Q: The target is an HTH asnC-type domain-containing protein, with this sequence: MDPIDHRILDELQRDARLTFAELGRRVGLSPPAVSERVARLEADGVITGYHAALDLARLGRPVQAVLHLQVDRARYGRALEKVQELDEVLVCYRTTGSSSLLMIVAVPSMEAMEVLIDKLLPLGEPVTQMILSTPIARRPVTPTCRS

The starting design is a minibinder of 94 residues: GMSLTAKHSRDGKHNPAVLELSSRRESDKAIEVAKEFIAKLTDPQEIEAAKRMLAEIEKKAAKSDEVRVILKVGSKKGLMAIMKMYWPLVQALQ

The two are predicted to dock like this:
Amino acid sequence: MDPIDHRILDELQRDARLTFAELGRRVGLSPPAVSERVARLEADGVITGYHAALDLARLGRPVQAVLHLQVDRARYGRALEKVQELDEVLVCYRTTGSSSLLMIVAVPSMEAMEVLIDKLLPLGEPVTQMILSTPIARRPVTPTCRS
Amino acid sequence: GMSLTAKHSRDGKHNPAVLELSSRRESDKAIEVAKEFIAKLTDPQEIEAAKRMLAEIEKKAAKSDEVRVILKVGSKKGLMAIMKMYWPLVQALQ
């Protein structure tokens, strides 16, 4: 990636709805030249997708938590399959340690949280930590720049 | 800042809740919220757990601006009541 690619990525992380004409004006390229670079960044997997950022409370899911689930090694595959079915789970990480899953969840109410915890109990030992706020939600990433 | 951490278990017997409050303001608000919440409860296991948590907060807040309570709750209903009790506090501190 060259410096122009870095500027394109910076602009798109802030506003992905920019037209190629607008993006071109910001980075000093014609619209066809910008389009070619964006297509290459997508094809190379540098840009993995585009998504709208949403206010979960306004969508009826104001209760958020970190769920840590410690899962028996023998049951890990089934636990992951179950977790993938749960619409409440926004992100799931497999962390170091013995078959640990760390999840960010959003649900409509504490009653819904109880139902979710009940679904996880057969799979392992859930630990719930309530999220108070999100001081940093999504920060634009500056490439650290080697190769 | 405030934290509430709850460990859940299938047998319902080993359900620790850890509550941390880091200021007099947080402790005063937690006590106020707890009293209002308890007044609305009807289930004996919920009442028992919530009252035990409130008593520990009051006891420790009398001695310190920073409060850490570890409560072993003997029932799933009691643990969920403690979690539900502090949801209004979470909202108030956002």
């Amino acid at each position: 990636m060259d410096p122009i690619d870095h500027r394109i990525l910076d602009e798109l992380q802030r506003d992905a709805r920019l037209t190629f004409a607008e993006l071109g004006r910001r980075v000093g390229l014609s619209p066809p030249a910008v389009s070619e670079r964006v297509a290459r960044l997508e094809a190379d997997g540098v840009i993995t997708g585009y998504h709208a950022a949403l206010d979960l409370a306004r969508l009826g899911r104001p209760v958020q938590a970190v769920l840590h689930l410690q899962v028996d090694r023998a049951r890990y595959g089934r636990a992951l399959e179950k977790v993938q079915e749960l619409d409440e789970v926004l992100v799931c990480y497999r962390t170091t340690g013995s078959s640990s899953l760390l999840m960010i969840v959003a649900v409509p109410s504490m009653e819904a949280m109880e139902v979710l915890i009940d679904k996880l109990l057969p799979l392992g030992e859930p630990v719930t930590q309530m999220i108070l706020s999100t001081p940093i939600a999504r920060r634009p990433v500056t490439p650290t720049c080697r190769s | 800042g405030m934290s509430l951490t709850a460990k859940h278990s299938r047998d319902g017997k080993h359900n620790p809740a850890v509550l941390e409050l880091s200021s007099r303001r947080e402790s005063d608000k937690a006590i106020e919220v707890a009293k209002e919440f308890i007044a609305k409860l009807t289930d004996p296991q919920e009442i028992e757990a919530a009252k035990r948590m409130l008593a520990e907060i009051e006891k420790k807040a009398a001695k310190s601006d920073e409060v850490r309570v570890i409560l072993k709750v003997g029932s799933k209903k009691g643990l969920m009541a403690i979690m539900k009790m502090y949801w209004p506090l979470v909202q108030a501190l956002q």

How does it sit on the target?

A: All structures and binding effects here come from computed models of the complex, not from measurement. The binder's first strand pairs with a target strand, with backbone hydrogen bonds from A6 and H8 to the target's T128 and P126. Alongside, binder K7 forms a salt bridge with target E125, and R10 reaches over from a loop.

The binder's third helix lays M80, M83, W87 and V90 on a largely hydrophobic surface that includes the target's M110, I117, M130 and L132. Its K76 and K84 pair with the target's D118 and E114.

Q: What does R to I at position 10 of the binder do?

A: R10 rests against the target's L121 and hydrogen-bonds to the backbone of P122. The mutation is predicted to impair binding. No reliable pose emerges, so it is only an inference that the lost hydrogen bond, which isoleucine cannot supply, is responsible.

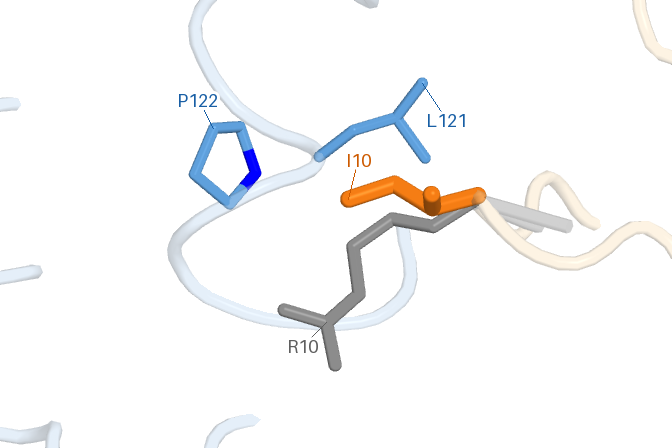
R to I at position 10 near target L121 and P122, with the old side chain gray, the new one orange and target residues blue. Each close-up shows one of several predicted models, with close polar atoms joined by dashes; the text counts only contacts that most of the models share.

Q: What about K to R at position 84?

A: K84 touches the target's M110 and forms the salt bridge with E114. The change is predicted to be neutral and is not kept. Arginine retains the M110 contact without the salt bridge, suggesting that this ion pair is dispensable.

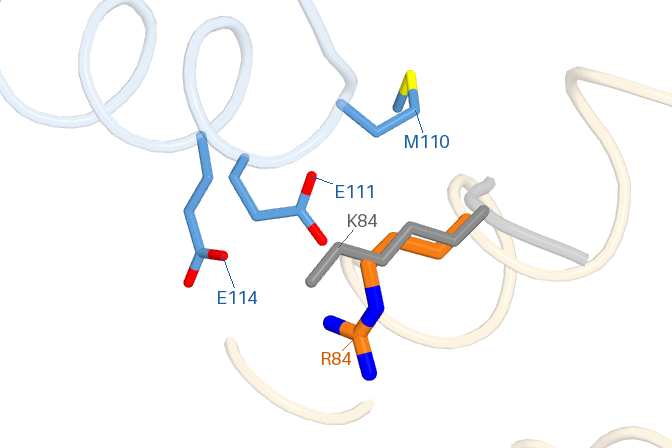
K to R at position 84, with target M110, E111 and E114.

Q: And M to E at position 80, a turn earlier?

A: M80 lies against the target's E114. This variant is a far poorer predicted binder. It cannot be placed with confidence, but a likely cause is repulsion between the new carboxylate and E114.

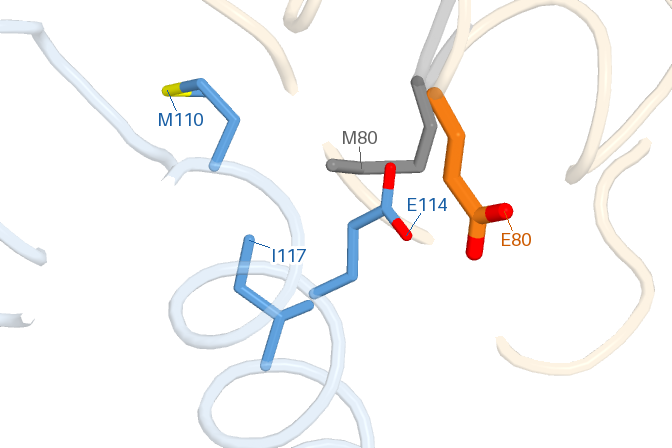
M to E at position 80, with target M110, E114 and I117.

Q: What happens with S to G at position 27 together with K to E at position 51?

A: They sit in the binder's first and second helices, neither in steady contact with the target. The pair is predicted to be strongly deleterious, and leaves no dependable pose to inspect. Glycine might loosen its helix, or the charge reversal might disturb the fold, but their effects cannot be separated.

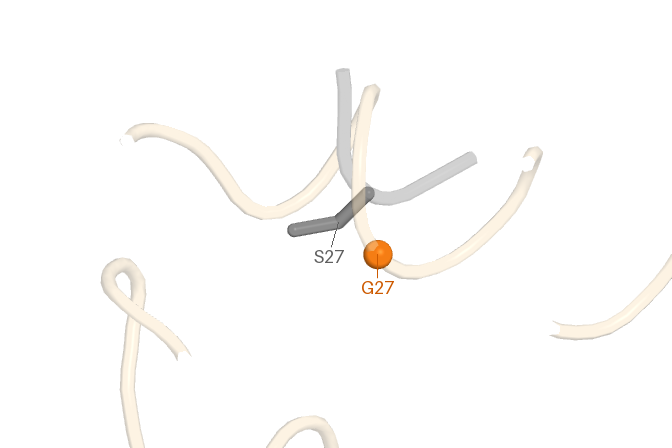
S to G at position 27, with no target residue close enough to draw.

Q: How does K to E at position 72 fare?

A: K72, on the binder's third strand, has no lasting target contact. The modelled interface improves, and this variant becomes the parent sequence. E72 also stays off the target. Elsewhere, binder W87 trades the target's P62 for A65 and T128, and binder V90 gains target M130. The benefit seems indirect, perhaps through the binder's charge balance.

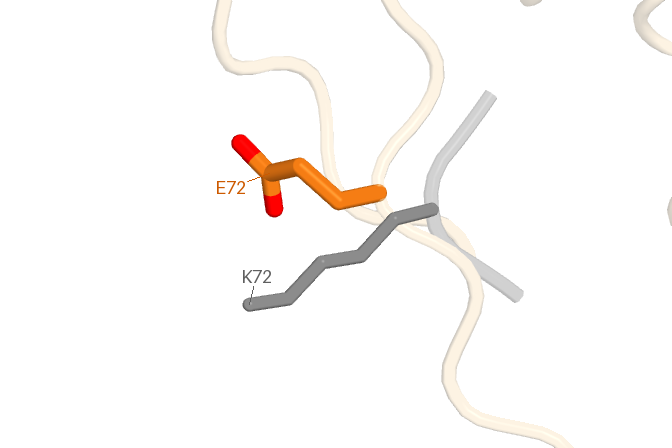
K to E at position 72, with no target residue in drawing range.

Q: On that parent, what does Y to F at position 86 do?

A: Y86 is on the third helix, without a steady partner on the target. Predicted binding is about the same, so tyrosine stays. Phenylalanine finds no partner either. The first strand gains hydrogen bonds to the target's T128 and Q129, while W87 and V90 lose their new contacts. The hydroxyl appears to matter little here.

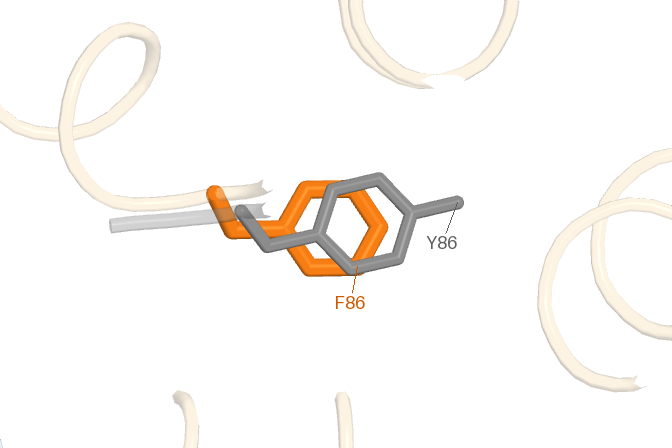
Y to F at position 86, with no target residue near enough to show.

Q: And L to Q at position 71?

A: L71, on the third strand, does not engage the target. The mutation is predicted to be deleterious. Glutamine makes no target contact either; binder W87 loses target A65 and T128, while A6 adds a hydrogen bond to T128. Possibly the leucine supports the binder's own packing in a way a polar amide cannot.

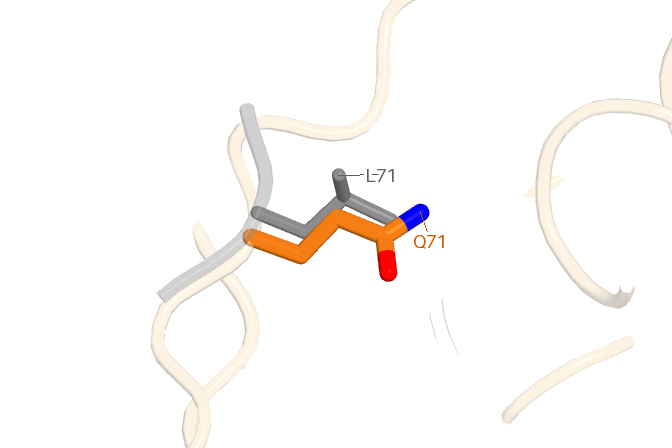
L to Q at position 71, with no target residue nearby to draw.

Q: What about R to A at position 10?

A: In this parent, R10 hydrogen-bonds to the backbone of the target's L121 and P122 and lies along G124 and E125, close to the like-charged R75. Its own backbone also bonds to E125. With alanine, the modelled interface deteriorates. Only the E125 contacts survive, so arginine's grip on the target backbone probably outweighs any repulsion from R75.

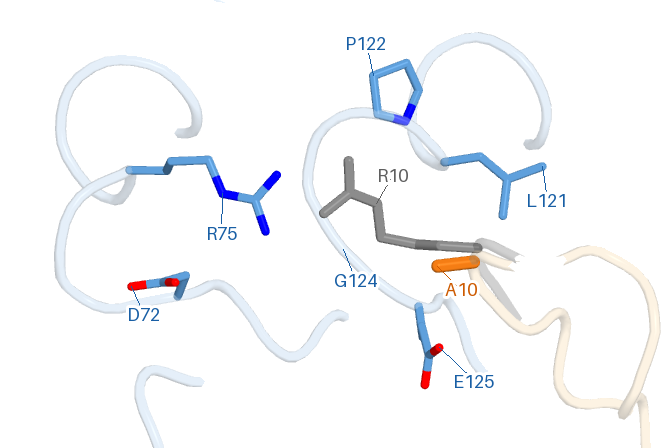
R to A at position 10, with target R75, L121, P122, G124 and E125.

Q: What follows from H to N at position 8?

A: H8 touches the target's I117 and P126 and pairs with the P126 backbone. The effect is predicted to be neutral, and the parent sequence stands. Asparagine preserves those contacts, as might be expected where the pairing runs through the main chain. Elsewhere, binder M80 gains target I117, and W87 and V90 shed some packing.

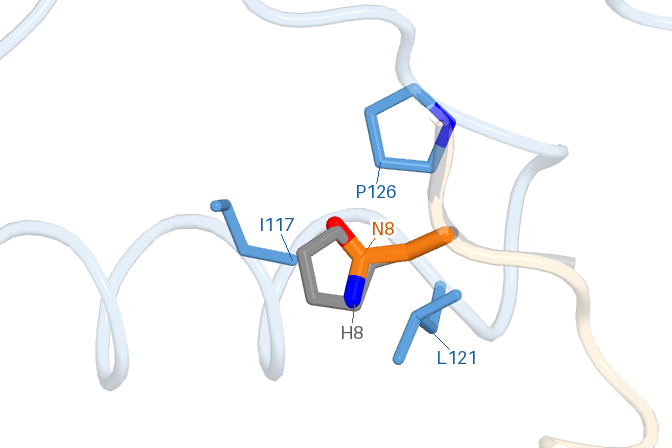
H to N at position 8, with target I117, L121 and P126.

Q: And R to F at position 10?

A: The arginine being replaced again bonds to the backbone of the target's L121 and P122. The variant is a poorer predicted binder. Phenylalanine lies against the target's L121, L123, G124 and E125 and keeps the backbone bond to E125, but its ring cannot donate arginine's hydrogen bonds. Packing alone is apparently no substitute.

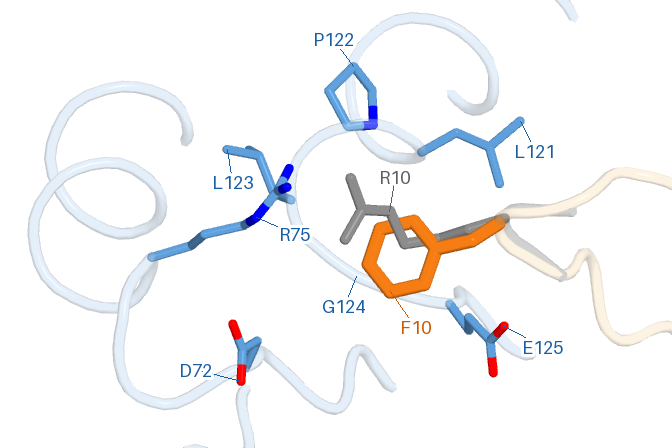
R to F at position 10, with target R75 and the stretch from L121 to E125.

Q: What does W to A at position 87 do?

A: W87 spreads over the target's V63, A65, M110, T128 and M130. Removing its ring is predicted to impair binding. Alanine holds none of these contacts, and the helix rearranges its others: K84 switches from target E114 to E111, Y86 replaces V90 on target M130, and the terminal Q94 releases target L132. The likely cost is a hydrophobic patch left poorly covered.

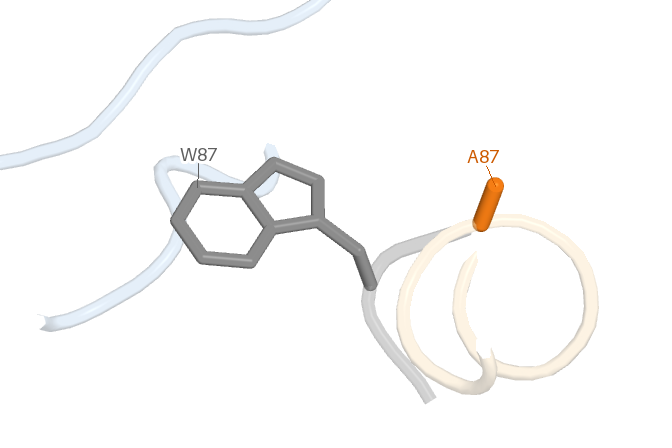
W to A at position 87, with the old binder laid onto the new pose and no target residue close enough to draw.

Q: And next door, P to N at position 88?

A: P88 lies within the third helix and has no steady target contact. The mutation is predicted to be beneficial, and joins E72 in the parent sequence. N88 stays off the target too, but binder Y86 now meets target M130, and T5 and R10 gain hydrogen bonds to the target's Q129 and L123 backbone, respectively. W87 gives up target A65 and T128, and V90 gives up M130. Proline lacks the amide hydrogen a helix uses, so replacing it may let this helix settle better.

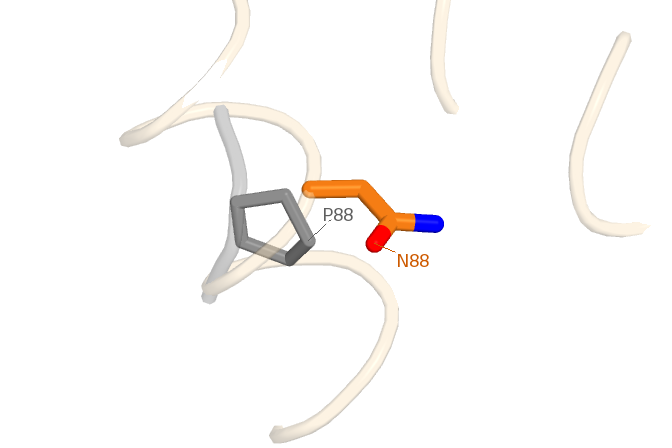
P to N at position 88, with no target residue in drawing range.

Q: What about P to Y at position 16 with E to K at position 58?

A: P16 is in the second strand and E58 in the second helix, and neither holds on to the target. Together the mutations are predicted to improve binding, and both enter the parent sequence. The new residues make no steady contact, while R10 lies along the target's G124 and E125 and drops its bond to L123. Removing a proline could regularize the strand, but neither mutation can be credited alone.

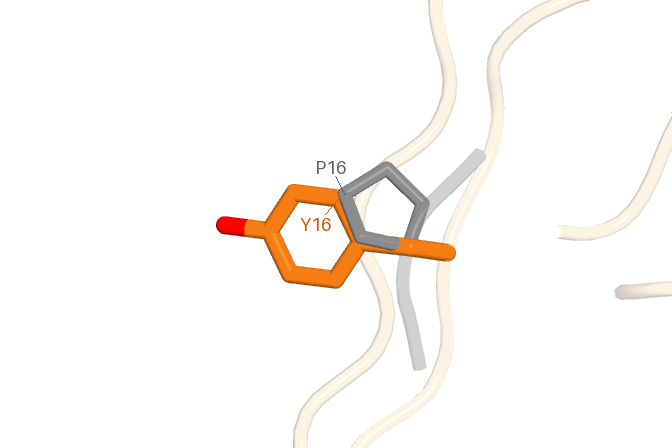
P to Y at position 16, with no target residue near enough to show.

Q: How does A to V at position 50 compare?

A: A50, in the second helix, is off the interface. Predicted binding is essentially unchanged, so alanine stays. Valine also makes no target contact, and a new salt bridge from binder R10 to target D72 brings no evident gain.

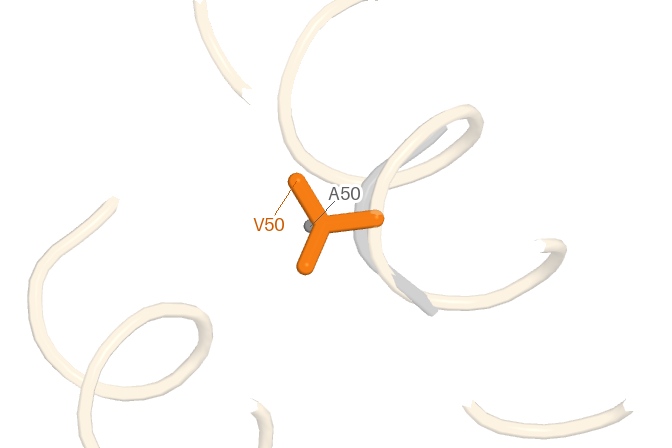
A to V at position 50, with no target residue nearby to draw.

Q: What of K to E at position 7 with R to D at position 10?

A: K7 touches the target's V127 and pairs with E125, while R10 holds the target backbone at L121 and P122. The modelled interface deteriorates sharply. E7 still touches V127, but the salt bridge and R10's hydrogen bonds are gone, and both new carboxylates sit near E125. Repulsion probably compounds the lost bonds, though each mutation's share is unknown.

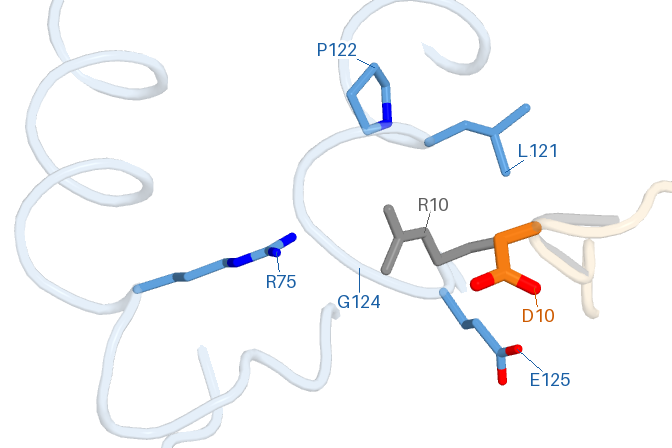
R to D at position 10, with target R75, L121, P122, G124 and E125.

Q: And K to V at position 7 with M to H at position 80?

A: K7 contacts the target's E125 and V127, and M80 leans on its E114. The combination is predicted to be deleterious. Valine keeps only V127. Histidine touches E114 and hydrogen-bonds to it and to the target's M110 backbone, while binder K84 loses its salt bridge. That bridge seemed dispensable earlier, so the cost may lie in the lost E125 pairing, the replaced methionine, or both.

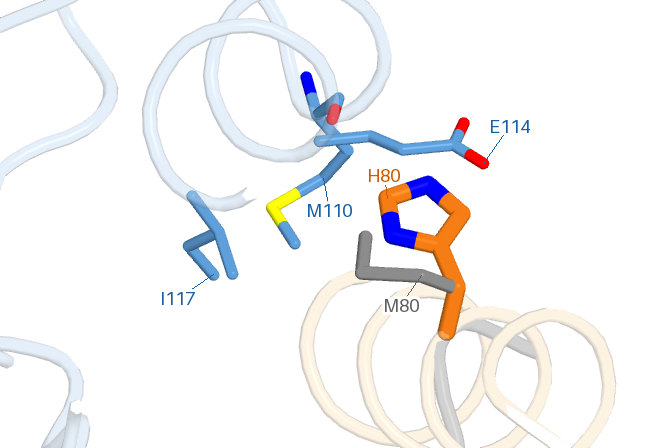
M to H at position 80, with target M110, E114 and I117.

Q: What does W to Y at position 87 do?

A: W87 now covers the target's P62, V63, M110 and M130. The swap is predicted to be neutral, and tryptophan is retained. Tyrosine holds V63 and M110, while binder M80 adds contacts with target M110 and M113. Set beside the alanine variant, this suggests that the site needs bulk and that a smaller aromatic ring can supply enough.

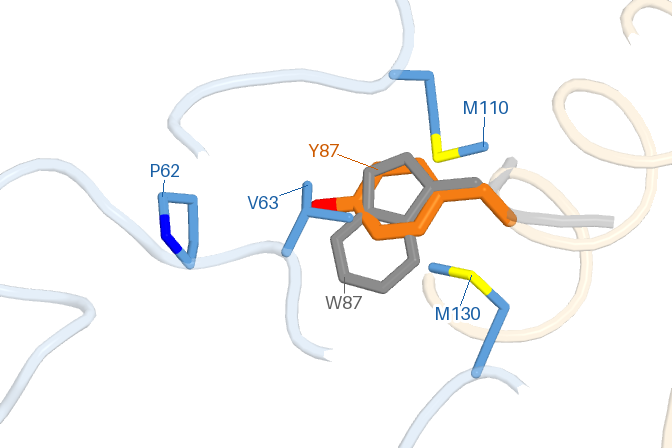
W to Y at position 87, with target P62, V63, M110 and M130.

Q: And L to Y at position 4?

A: L4, on the first strand, only grazes the target's T128, Q129 and M130. The variant is a much poorer predicted binder. Tyrosine brushes the same residues, and binder W87 loses target P62, which hardly explains so large an effect. The bigger ring might disturb the binder's own packing.

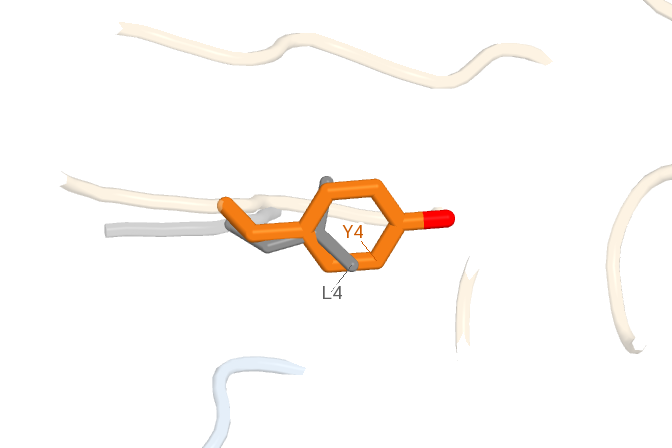
L to Y at position 4, with no target residue close enough to draw.

Q: Which design comes out best overall?

A: It carries P to Y at position 16, E to K at position 58, K to E at position 72 and P to N at position 88. It is a far better predicted binder than the starting design, with a confidently modelled interface, although none of these residues steadily touches the target.

Its sequence is: GMSLTAKHSRDGKHNYAVLELSSRRESDKAIEVAKEFIAKLTDPQEIEAAKRMLAEIKKKAAKSDEVRVILEVGSKKGLMAIMKMYWNLVQALQ

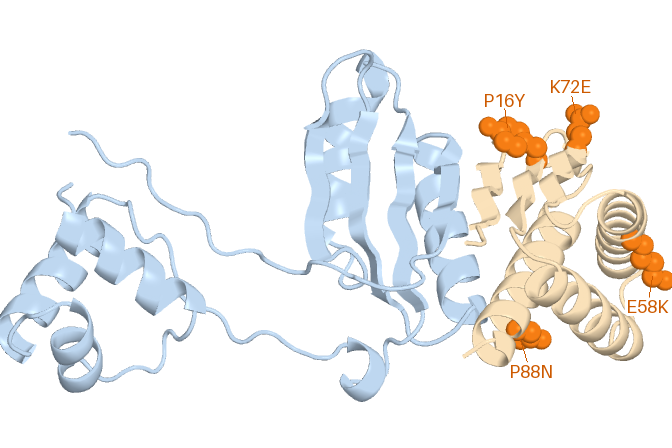
The whole final complex, with the target pale blue, the binder pale orange and side chains that differ from the start as orange spheres.

Q: So what does this target want from a binder?

A: The predictions favor an edge strand that pairs through binder positions 6 and 8 with the target's T128 and P126, with either histidine or asparagine at 8. They favor arginine at 10, bonding to the target backbone at L121 and P122, over isoleucine, alanine or phenylalanine. Lysine at 7 appears to suit the target's E125, though it is only ever changed alongside another residue.

On the helix, they favor a large aromatic at 87 over the target's V63 and M110, methionine at 80, and lysine or arginine at 84. Binder M83, Y86 and V90 complete the hydrophobic face, and K76 pairs with target D118.

They disfavor acidic side chains near the target's E114 or E125, alanine at binder position 87, tyrosine at 4 and glutamine at 71. The predicted gains all come from outside the contact surface, some in variants that remove a proline from a helix or strand, which suggests that the fold supporting the interface deserves as much attention as the contacts.